The target is the small peptidoglycan-associated lipoprotein from Mesobacillus, and the sequence studied may be a single domain of it. The binder is a nanobody of 122 residues. Both chains are numbered sequentially, so the nanobody numbers follow no antibody scheme.

Target sequence: MELNEDIKQIVFFSDDENYKQEASYYDAIIELKKEYPAEFENIVVISAANANKYYDLFKVNKFPAILIVHQEQVLANVNGIVSKDQIIEPLSAVLNND

Starting nanobody sequence: QVQLVETGGGLVQAGGSLRLSCAASGNISSFISIGWYRQAPGKQRELVAAIFLRGYPYYADSVQGRFTISRDNAKNAVYLQMNSLTPEDTAVYFCNAWRANRGFSGKNPDYWGQGTQVTVSS

Predicted complex (target, then binder):
Amino acid sequence: MELNEDIKQIVFFSDDENYKQEASYYDAIIELKKEYPAEFENIVVISAANANKYYDLFKVNKFPAILIVHQEQVLANVNGIVSKDQIIEPLSAVLNND
Amino acid sequence: QVQLVETGGGLVQAGGSLRLSCAASGNISSFISIGWYRQAPGKQRELVAAIFLRGYPYYADSVQGRFTISRDNAKNAVYLQMNSLTPEDTAVYFCNAWRANRGFSGKNPDYWGQGTQVTVSS
């Protein structure tokens, strides 16, 4: 697996069996894509069932989850059942380069 | 590379119904989302409804409860059932697909149909 170290890579781990509990993530993605379209063109969506093969890279074992990774460092990690704003605020902070 | 063809638009009186169809040339189960945007004259294009990933339906607040999005994987198509239409629903409706690329090696572009006119008369 090869990451583009020049970008802040967005990774979404979707829990296929509980997609109704992921509504806040989809709503956040819709809003964030409007503000950061270039960054969301690079989004990677991974099934939670396949997540263990990425554990060494991302250290994620709670789902659903959305991460931002840059130069092999996790800059944001939102996981579990949360509100839309609990996703947007930390991701926006990283994507705004603050 | 993904072709989207809309049908089902037309003229309808307020309170009426229409069903839009979008036929896709690609496998729609591979899309991050597939759905509908609309654009009224002089306004920006807005998301109306979409199906995300495994089937999560999203609706704009202005259409919630009146519109229903669905898909048929065997026909590679997505549908928008529009009920209780008002003149404020008058717009060109565009099918949109947000395609997933494999792994970490590509971009996930949006694809657009050419649009179908919906006109709701008072």

The structures and the verdicts on binding below are all computed; none has been measured in an experiment.

The site on the target joins a helical face (Y19, A23, Y26, D27, I29, I30, K33) to strand residues (V11, F12, V44, V45, I46) and to the segment E41 to I43. It is largely greasy and aromatic, with charges at D16, D27, K33 and E41. In the starting nanobody, CDR2 lies over the helices and F12, while CDR3 runs along E41 to V45 and reaches M1, L3, Y54 and F58. This nanobody is the first working design.

## Candidate 1: R54->L, Y56->L, F104->P

In the working design, R54 (CDR2) forms a salt bridge with target D16. Y56 (CDR2) packs on Y19, A23 and Y26 and hydrogen-bonds to D27. F104 (CDR3) fills a pocket lined by M1, L3, Q9, V44, Y54 and F58. The three substitutions together are predicted to be severely harmful, and the working design stays unchanged. None of the new residues is placed reliably against the target. A likely reason is the joint loss of a charge opposite D16 and of two aromatic rings, though the shares cannot be separated.

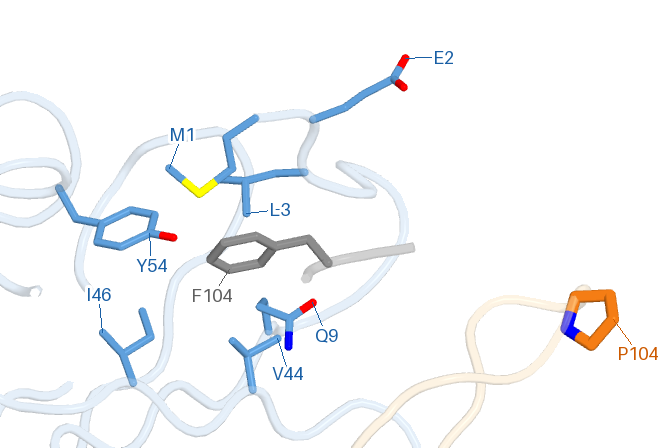
F104->P in CDR3, with the old side chain in gray, the new one in orange and target residues M1, L3, V44 and Y54 in blue. Each close-up shows one of several predicted models, with close polar atoms joined by dashes; some don't hold up in repeat predictions, and the text doesn't count them.

## Candidate 2: R54->H, K107->Y, P109->R

R54 again starts from its salt bridge with D16. K107 (CDR3) forms another with E41, while P109 (CDR3) has no steady contact. This combination is favored by the calculation, by a plain margin, and all three substitutions enter the working design. H54 hydrogen-bonds to D16 and also packs on Y19. Y107 and R109 make no steady contact, so the K107 salt bridge is gone without a net predicted cost. Histidine's ring, both polar and aromatic, plausibly suits the D16 and Y19 pair, but the gain belongs to the set.

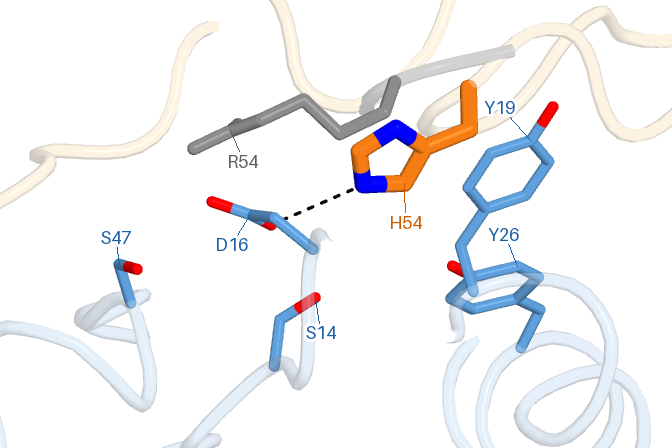
R54->H in CDR2, near target residues D16, Y19 and Y26.

## Candidate 3: Y56->F, N101->L, F104->W

Y56 now packs on A23, Y26 and D27 and keeps its hydrogen bond to D27. N101 (CDR3) pairs backbone to backbone with V45, and F104 remains in its pocket, touching V11 and I46 as well. The predicted effect is strongly negative, and the substitutions are dropped. F56 keeps A23 and Y26 but loses D27. L101 retains the backbone pairing and adds V44, while W104 holds most of the pocket but not I46. The missing tyrosine hydroxyl is one plausible cause, which this combination cannot isolate.

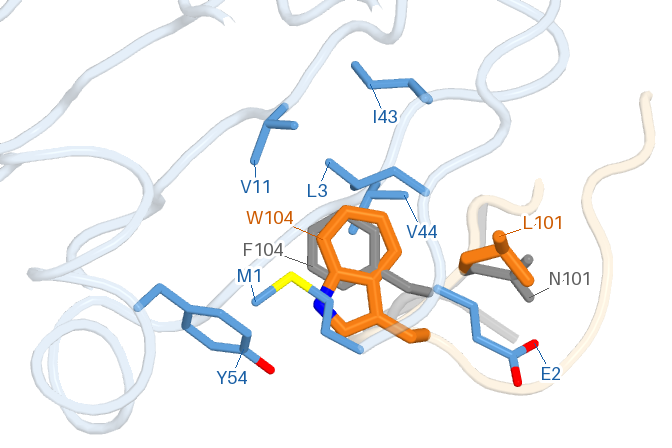
F104->W and N101->L in CDR3, beside target residues M1, L3, V44 and Y54.

## Candidate 4: W98->D

W98 (CDR3) packs on I29, K33 and I43, where the helix meets the segment after E41. Replacing it alone is predicted to destabilize the complex badly, so W98 stays. D98 has no dependable placement at the interface. The simplest inference is that a small, charged side chain cannot replace a broad aromatic one beside two isoleucines.

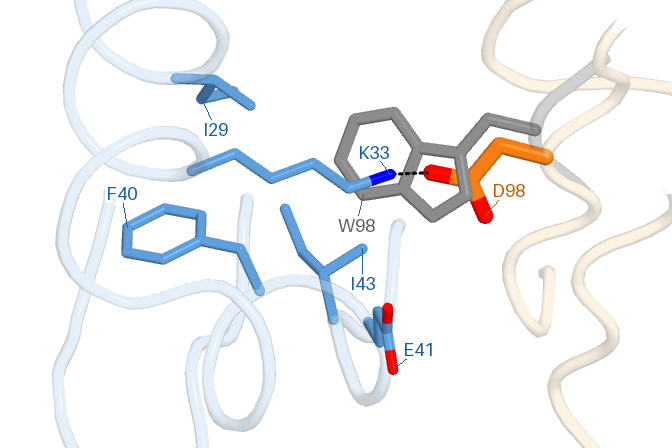
W98->D in CDR3, near target residues I29, K33, E41 and I43.

## Candidate 5: L53->A

L53 (CDR2) packs on F12 and Y26, linking strand to helix. The shortening to alanine is predicted to be very harmful, and the working design keeps leucine. A53 makes no steady contact, and neighboring F52 loses I29. New contacts elsewhere, including W98 with F40 and H54 with S14, do not compensate. Alanine probably offers too little nonpolar surface to reach the two aromatic residues.

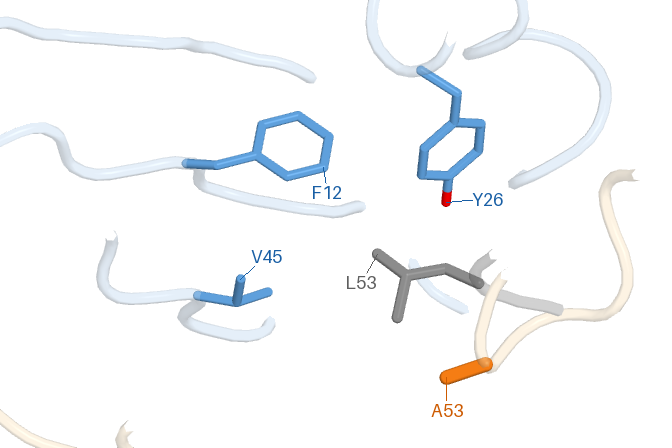
L53->A in CDR2, near target residues F12, Y26 and V45.

## Candidate 6: F52->M, Y56->W, Y58->N

Three CDR2 residues facing the helices change here. F52 packs on Y26, I29 and I30; Y56 packs on A23, Y26 and D27, with its hydrogen bond to D27; Y58 packs on I30. The calculation strongly disfavors the set, and nothing is carried forward. All three new residues lose a trustworthy position. Two aromatic rings disappear and the tyrosine hydroxyl at 56 goes too, which may together weaken the hold on the helices, but no single change can be blamed.

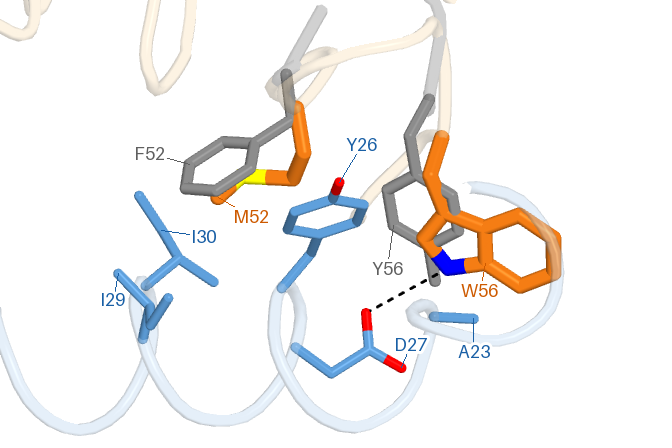
Y56->W and F52->M in CDR2, facing target residues Y26, D27, I29 and I30.

## Candidate 7: L53->V, Y56->Q, G103->I

L53 packs on F12 and Y26, Y56 on A23, Y26 and D27 with its hydrogen bond to D27, and G103 (CDR3) only grazes V44 and V45. Together these substitutions are predicted to be strongly destabilizing, and the working design is retained. The model gives no reliable position for V53, Q56 or I103. Glutamine is polar but has no ring to lay against Y26, which may contribute; the combination leaves each share open.

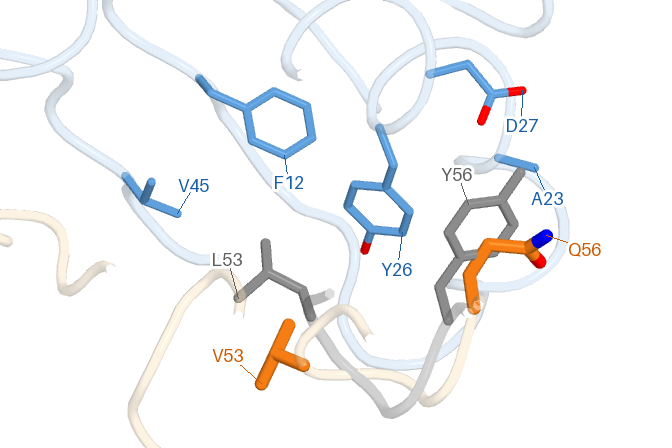
Y56->Q and L53->V in CDR2, near target residues F12, Y26 and D27.

## Candidate 8: I32->D, H54->W, G103->M

I32 (CDR1) lightly touches I43 and V45. H54 hydrogen-bonds to D16 and packs on D16 and Y19, and G103 skims V44 and V45. The predicted effect is heavily negative, and the working design stands. D32 has no steady contact. W54 still packs on D16 and Y19 but exchanges the D16 hydrogen bond for one to S14, and M103 merely brushes V44. A charge at 32, next to nonpolar I43 and V45, is a reasonable suspect, though not an isolated one.

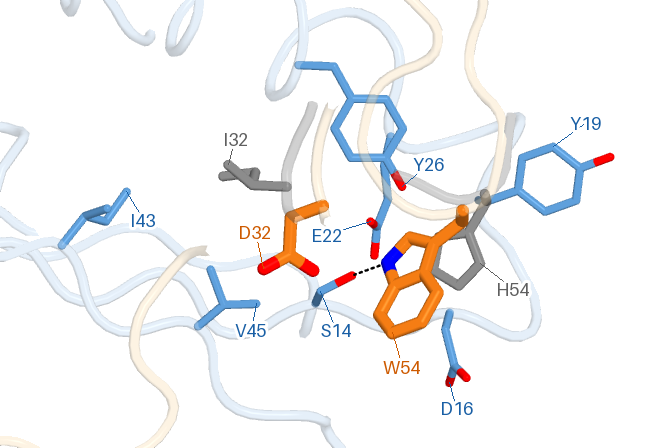
H54->W in CDR2 and I32->D in CDR1, near target residues S14, D16, Y19, I43 and V45.

## Candidate 9: Y56->F

This substitution removes only the hydroxyl of Y56, which packs on A23, Y26 and D27 and hydrogen-bonds to D27. Small as it is, the change is predicted to be very harmful, and Y56 remains. F56 packs on Y26 alone, and F52 loses I29. Since nothing else is substituted, the result points to the hydroxyl and its hydrogen bond to D27, a polar need that phenylalanine cannot meet.

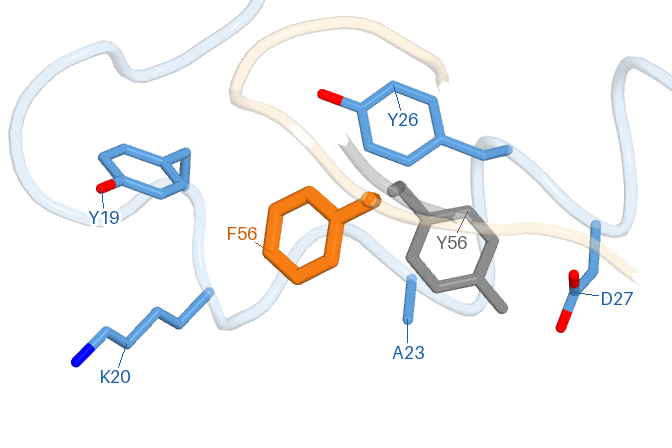
Y56->F in CDR2, near target residues A23, Y26 and D27.

## Candidate 10: L53->V

Here L53, with its packing on F12 and Y26, changes to valine alone. The calculation disfavors this strongly, and leucine is kept. V53 has no steady contact, although it is still nonpolar. The F52 contact with I29 and the N101 backbone pairing with V45 also vanish, while W98 gains F40. Valine's shorter side chain likely falls short of F12 and Y26, as alanine's does.

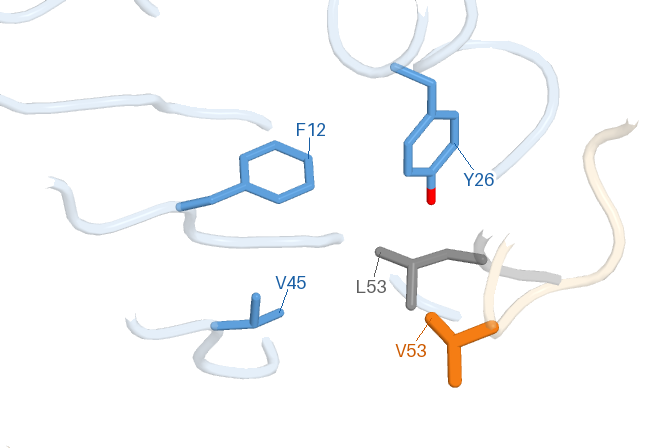
L53->V in CDR2, near target residues F12, Y26 and V45.

## Candidate 11: W98->F, N101->S, N108->G

W98 packs on I29, K33 and I43, and N101 pairs its backbone with that of V45. N108 (CDR3) packs on E41 and N42, and its side chain hydrogen-bonds to the backbone of E41 and I43. The trio is predicted to be markedly harmful and is not adopted. F98 keeps K33 and I43 and gains F40 but loses I29. S101 pairs with I43 instead of V45, and G108 pairs with E41 through its backbone. Y56 also loses D27. Phenylalanine's smaller aromatic surface may matter, but the contacts do not settle which change does the damage.

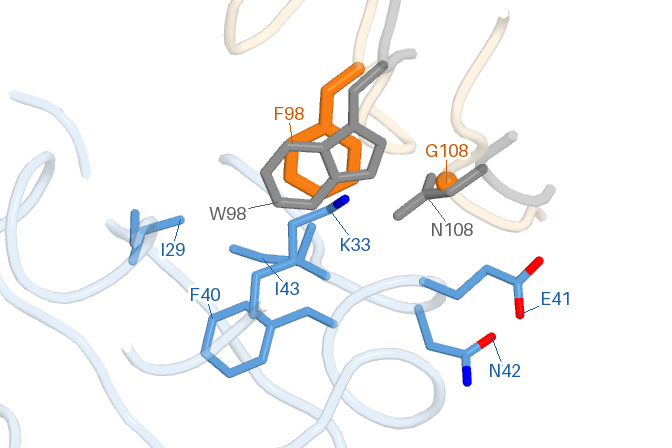
W98->F and N108->G in CDR3, near target residues I29, K33, E41, N42 and I43.

## Candidate 12: F52->I, H54->K, Y56->S

F52 packs on Y26, I29 and I30, H54 holds D16 and Y19, and Y56 covers A23, Y26 and D27 with its hydrogen bond to D27. Changing all three is predicted to destabilize the complex severely, so the working design carries on as before. No new side chain is positioned with confidence. Lysine could in principle attract D16, so charge alone does not explain the failure; the loss of three rings at once is a likelier contributor.

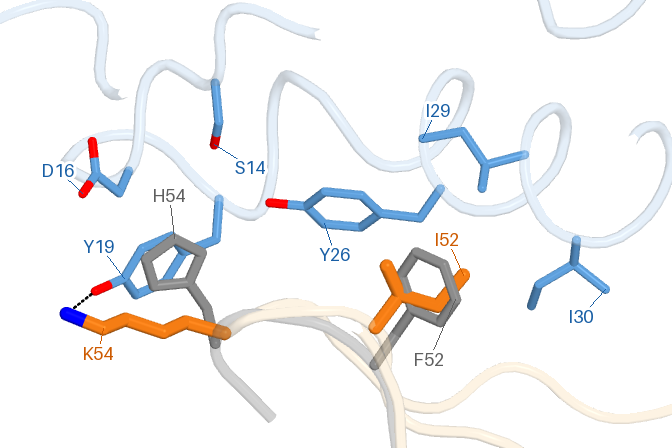
F52->I and H54->K in CDR2, near target residues D16, Y19, Y26, I29 and I30.

## Candidate 13: R99->K, G103->S, N108->G

R99 (CDR3) has no steady contact, G103 grazes V44 and V45, and N108 packs on E41 and N42 while its side chain hydrogen-bonds to the backbone of E41 and I43. The combined effect is predicted to be positive, by a plain margin, and all three substitutions join the working design. K99 just reaches E41, S103 brushes V44, and the backbone of G108 hydrogen-bonds to N42. W98, itself unchanged, adds packing on F40 and E41 and a hydrogen bond to the backbone of E41. That fuller use of the tryptophan may underlie the gain, which cannot be assigned to one substitution.

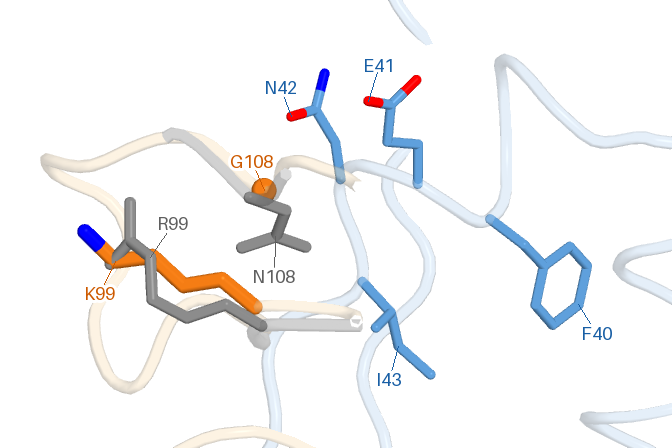
N108->G and R99->K in CDR3, near target residues F40, E41, N42 and I43.

## Candidate 14: L53->Q

L53 still packs on F12 and Y26, and glutamine replaces it alone. The substitution is predicted to be harmful, clearly though less drastically than alanine or valine, and leucine stays. Q53 finds no steady contact. F52 loses I29, and Y58 gives up a hydrogen bond to K34 while packing on D27 and E31. Glutamine is about as long as leucine, so its polarity is the likelier mismatch with the two aromatic residues.

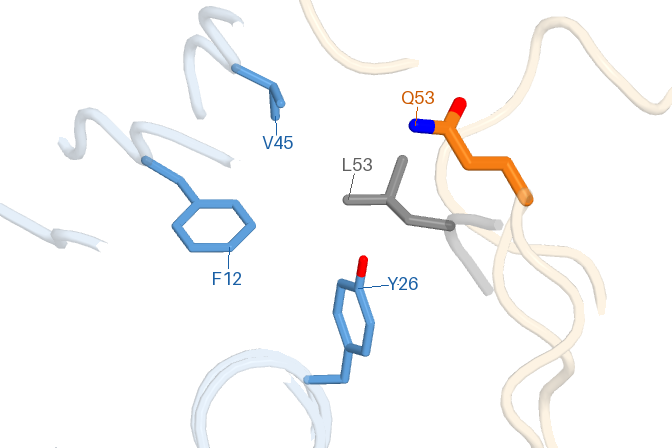
L53->Q in CDR2, near target residues F12, Y26 and V45.

## Candidate 15: S103->D

S103 (CDR3) sits at the strand edge, barely reaching V44. Its replacement by aspartate is predicted to be helpful, plainly so, and D103 enters the working design. It hydrogen-bonds to N50, while its backbone pairs with that of V45 and hydrogen-bonds to Y54. The only listed loss is F104's contact with V11. An acidic side chain suits a polar partner such as N50, and this single substitution carries the credit itself.

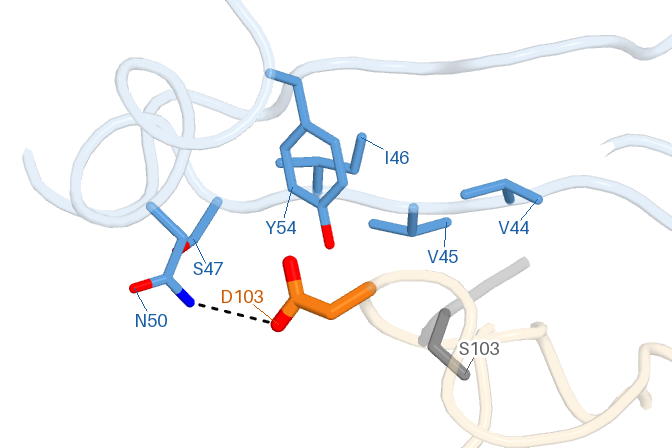
S103->D in CDR3, near target residues V44, V45, N50 and Y54.

## Candidate 16: D103->N, Y107->R, G108->Y

D103 holds its hydrogen bonds to V45, N50 and Y54. Y107 has no steady contact, and G108 only skims E41 and N42. The set is disfavored by the calculation, by a plain margin, and the working design keeps D103, Y107 and G108. N103 merely touches V44, its hydrogen bonds gone. R107 grazes N42, and Y108 gains nothing over glycine. The lost bonds at 103 offer a plausible explanation, although three changes arrive together.

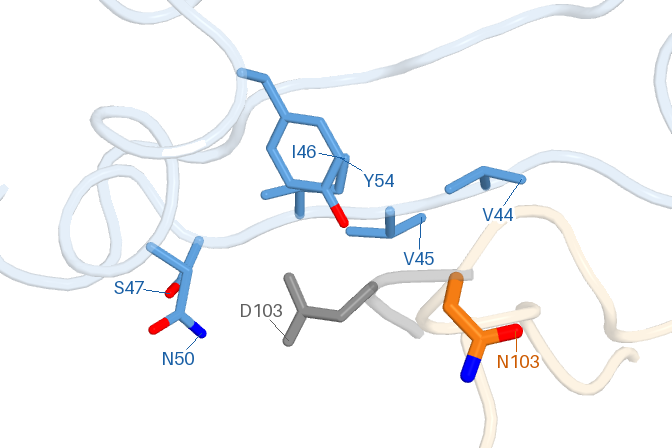
D103->N in CDR3, near target residues V44, V45, N50 and Y54.

## The final design

The best design is therefore the one reached with S103->D. Relative to the start it carries R54->H, R99->K, G103->D, K107->Y, N108->G and P109->R, and it is predicted to bind far better than the starting nanobody.

Final nanobody sequence: QVQLVETGGGLVQAGGSLRLSCAASGNISSFISIGWYRQAPGKQRELVAAIFLHGYPYYADSVQGRFTISRDNAKNAVYLQMNSLTPEDTAVYFCNAWKANRDFSGYGRDYWGQGTQVTVSS

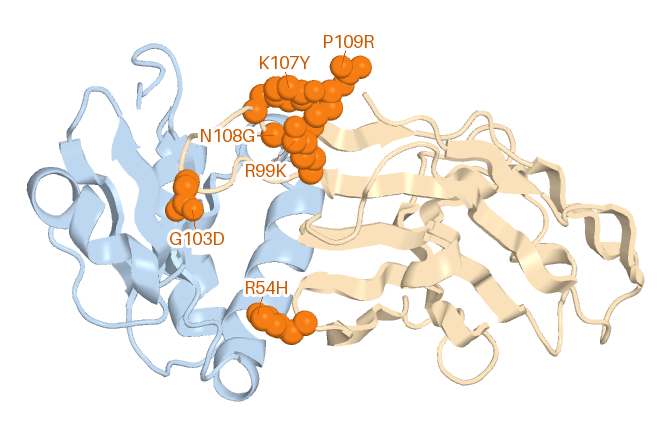
The whole final complex, with the target in pale blue, the nanobody in pale orange and the side chains that differ from the start as orange spheres.

## What this target asks of a binder

The predictions favor a binder that covers the greasy groove with large side chains and meets its polar rim precisely. The clearest evidence comes from single substitutions. Position 53 calls for leucine against F12 and Y26: alanine, valine and glutamine all lose the contact. Position 56 calls for tyrosine, whose ring meets Y26 and whose hydroxyl serves D27; even phenylalanine is strongly disfavored. Position 98 needs a broad aromatic residue over I29, K33 and I43. Aspartate fails there alone, and phenylalanine fails in company. Position 103 favors aspartate over serine, with N50, V45 and Y54 as partners.

Other lessons are softer because the changes came together. Histidine at 54 is a promising partner for D16 and Y19, and glycine at 108 is acceptable while W98 is intact. Aromatic residues at 52, 58 and 104 appear worth keeping, since their replacements occur only in disfavored sets. The salt bridge between D110 and K33 persists in the final model but is never tested.

What the predictions advise against is trimming or polarizing the side chains that face F12, Y26 and the isoleucines, or placing a charge there. Nor is every salt bridge worth defending: the one from K107 to E41 disappears in a set that is nonetheless predicted to improve binding.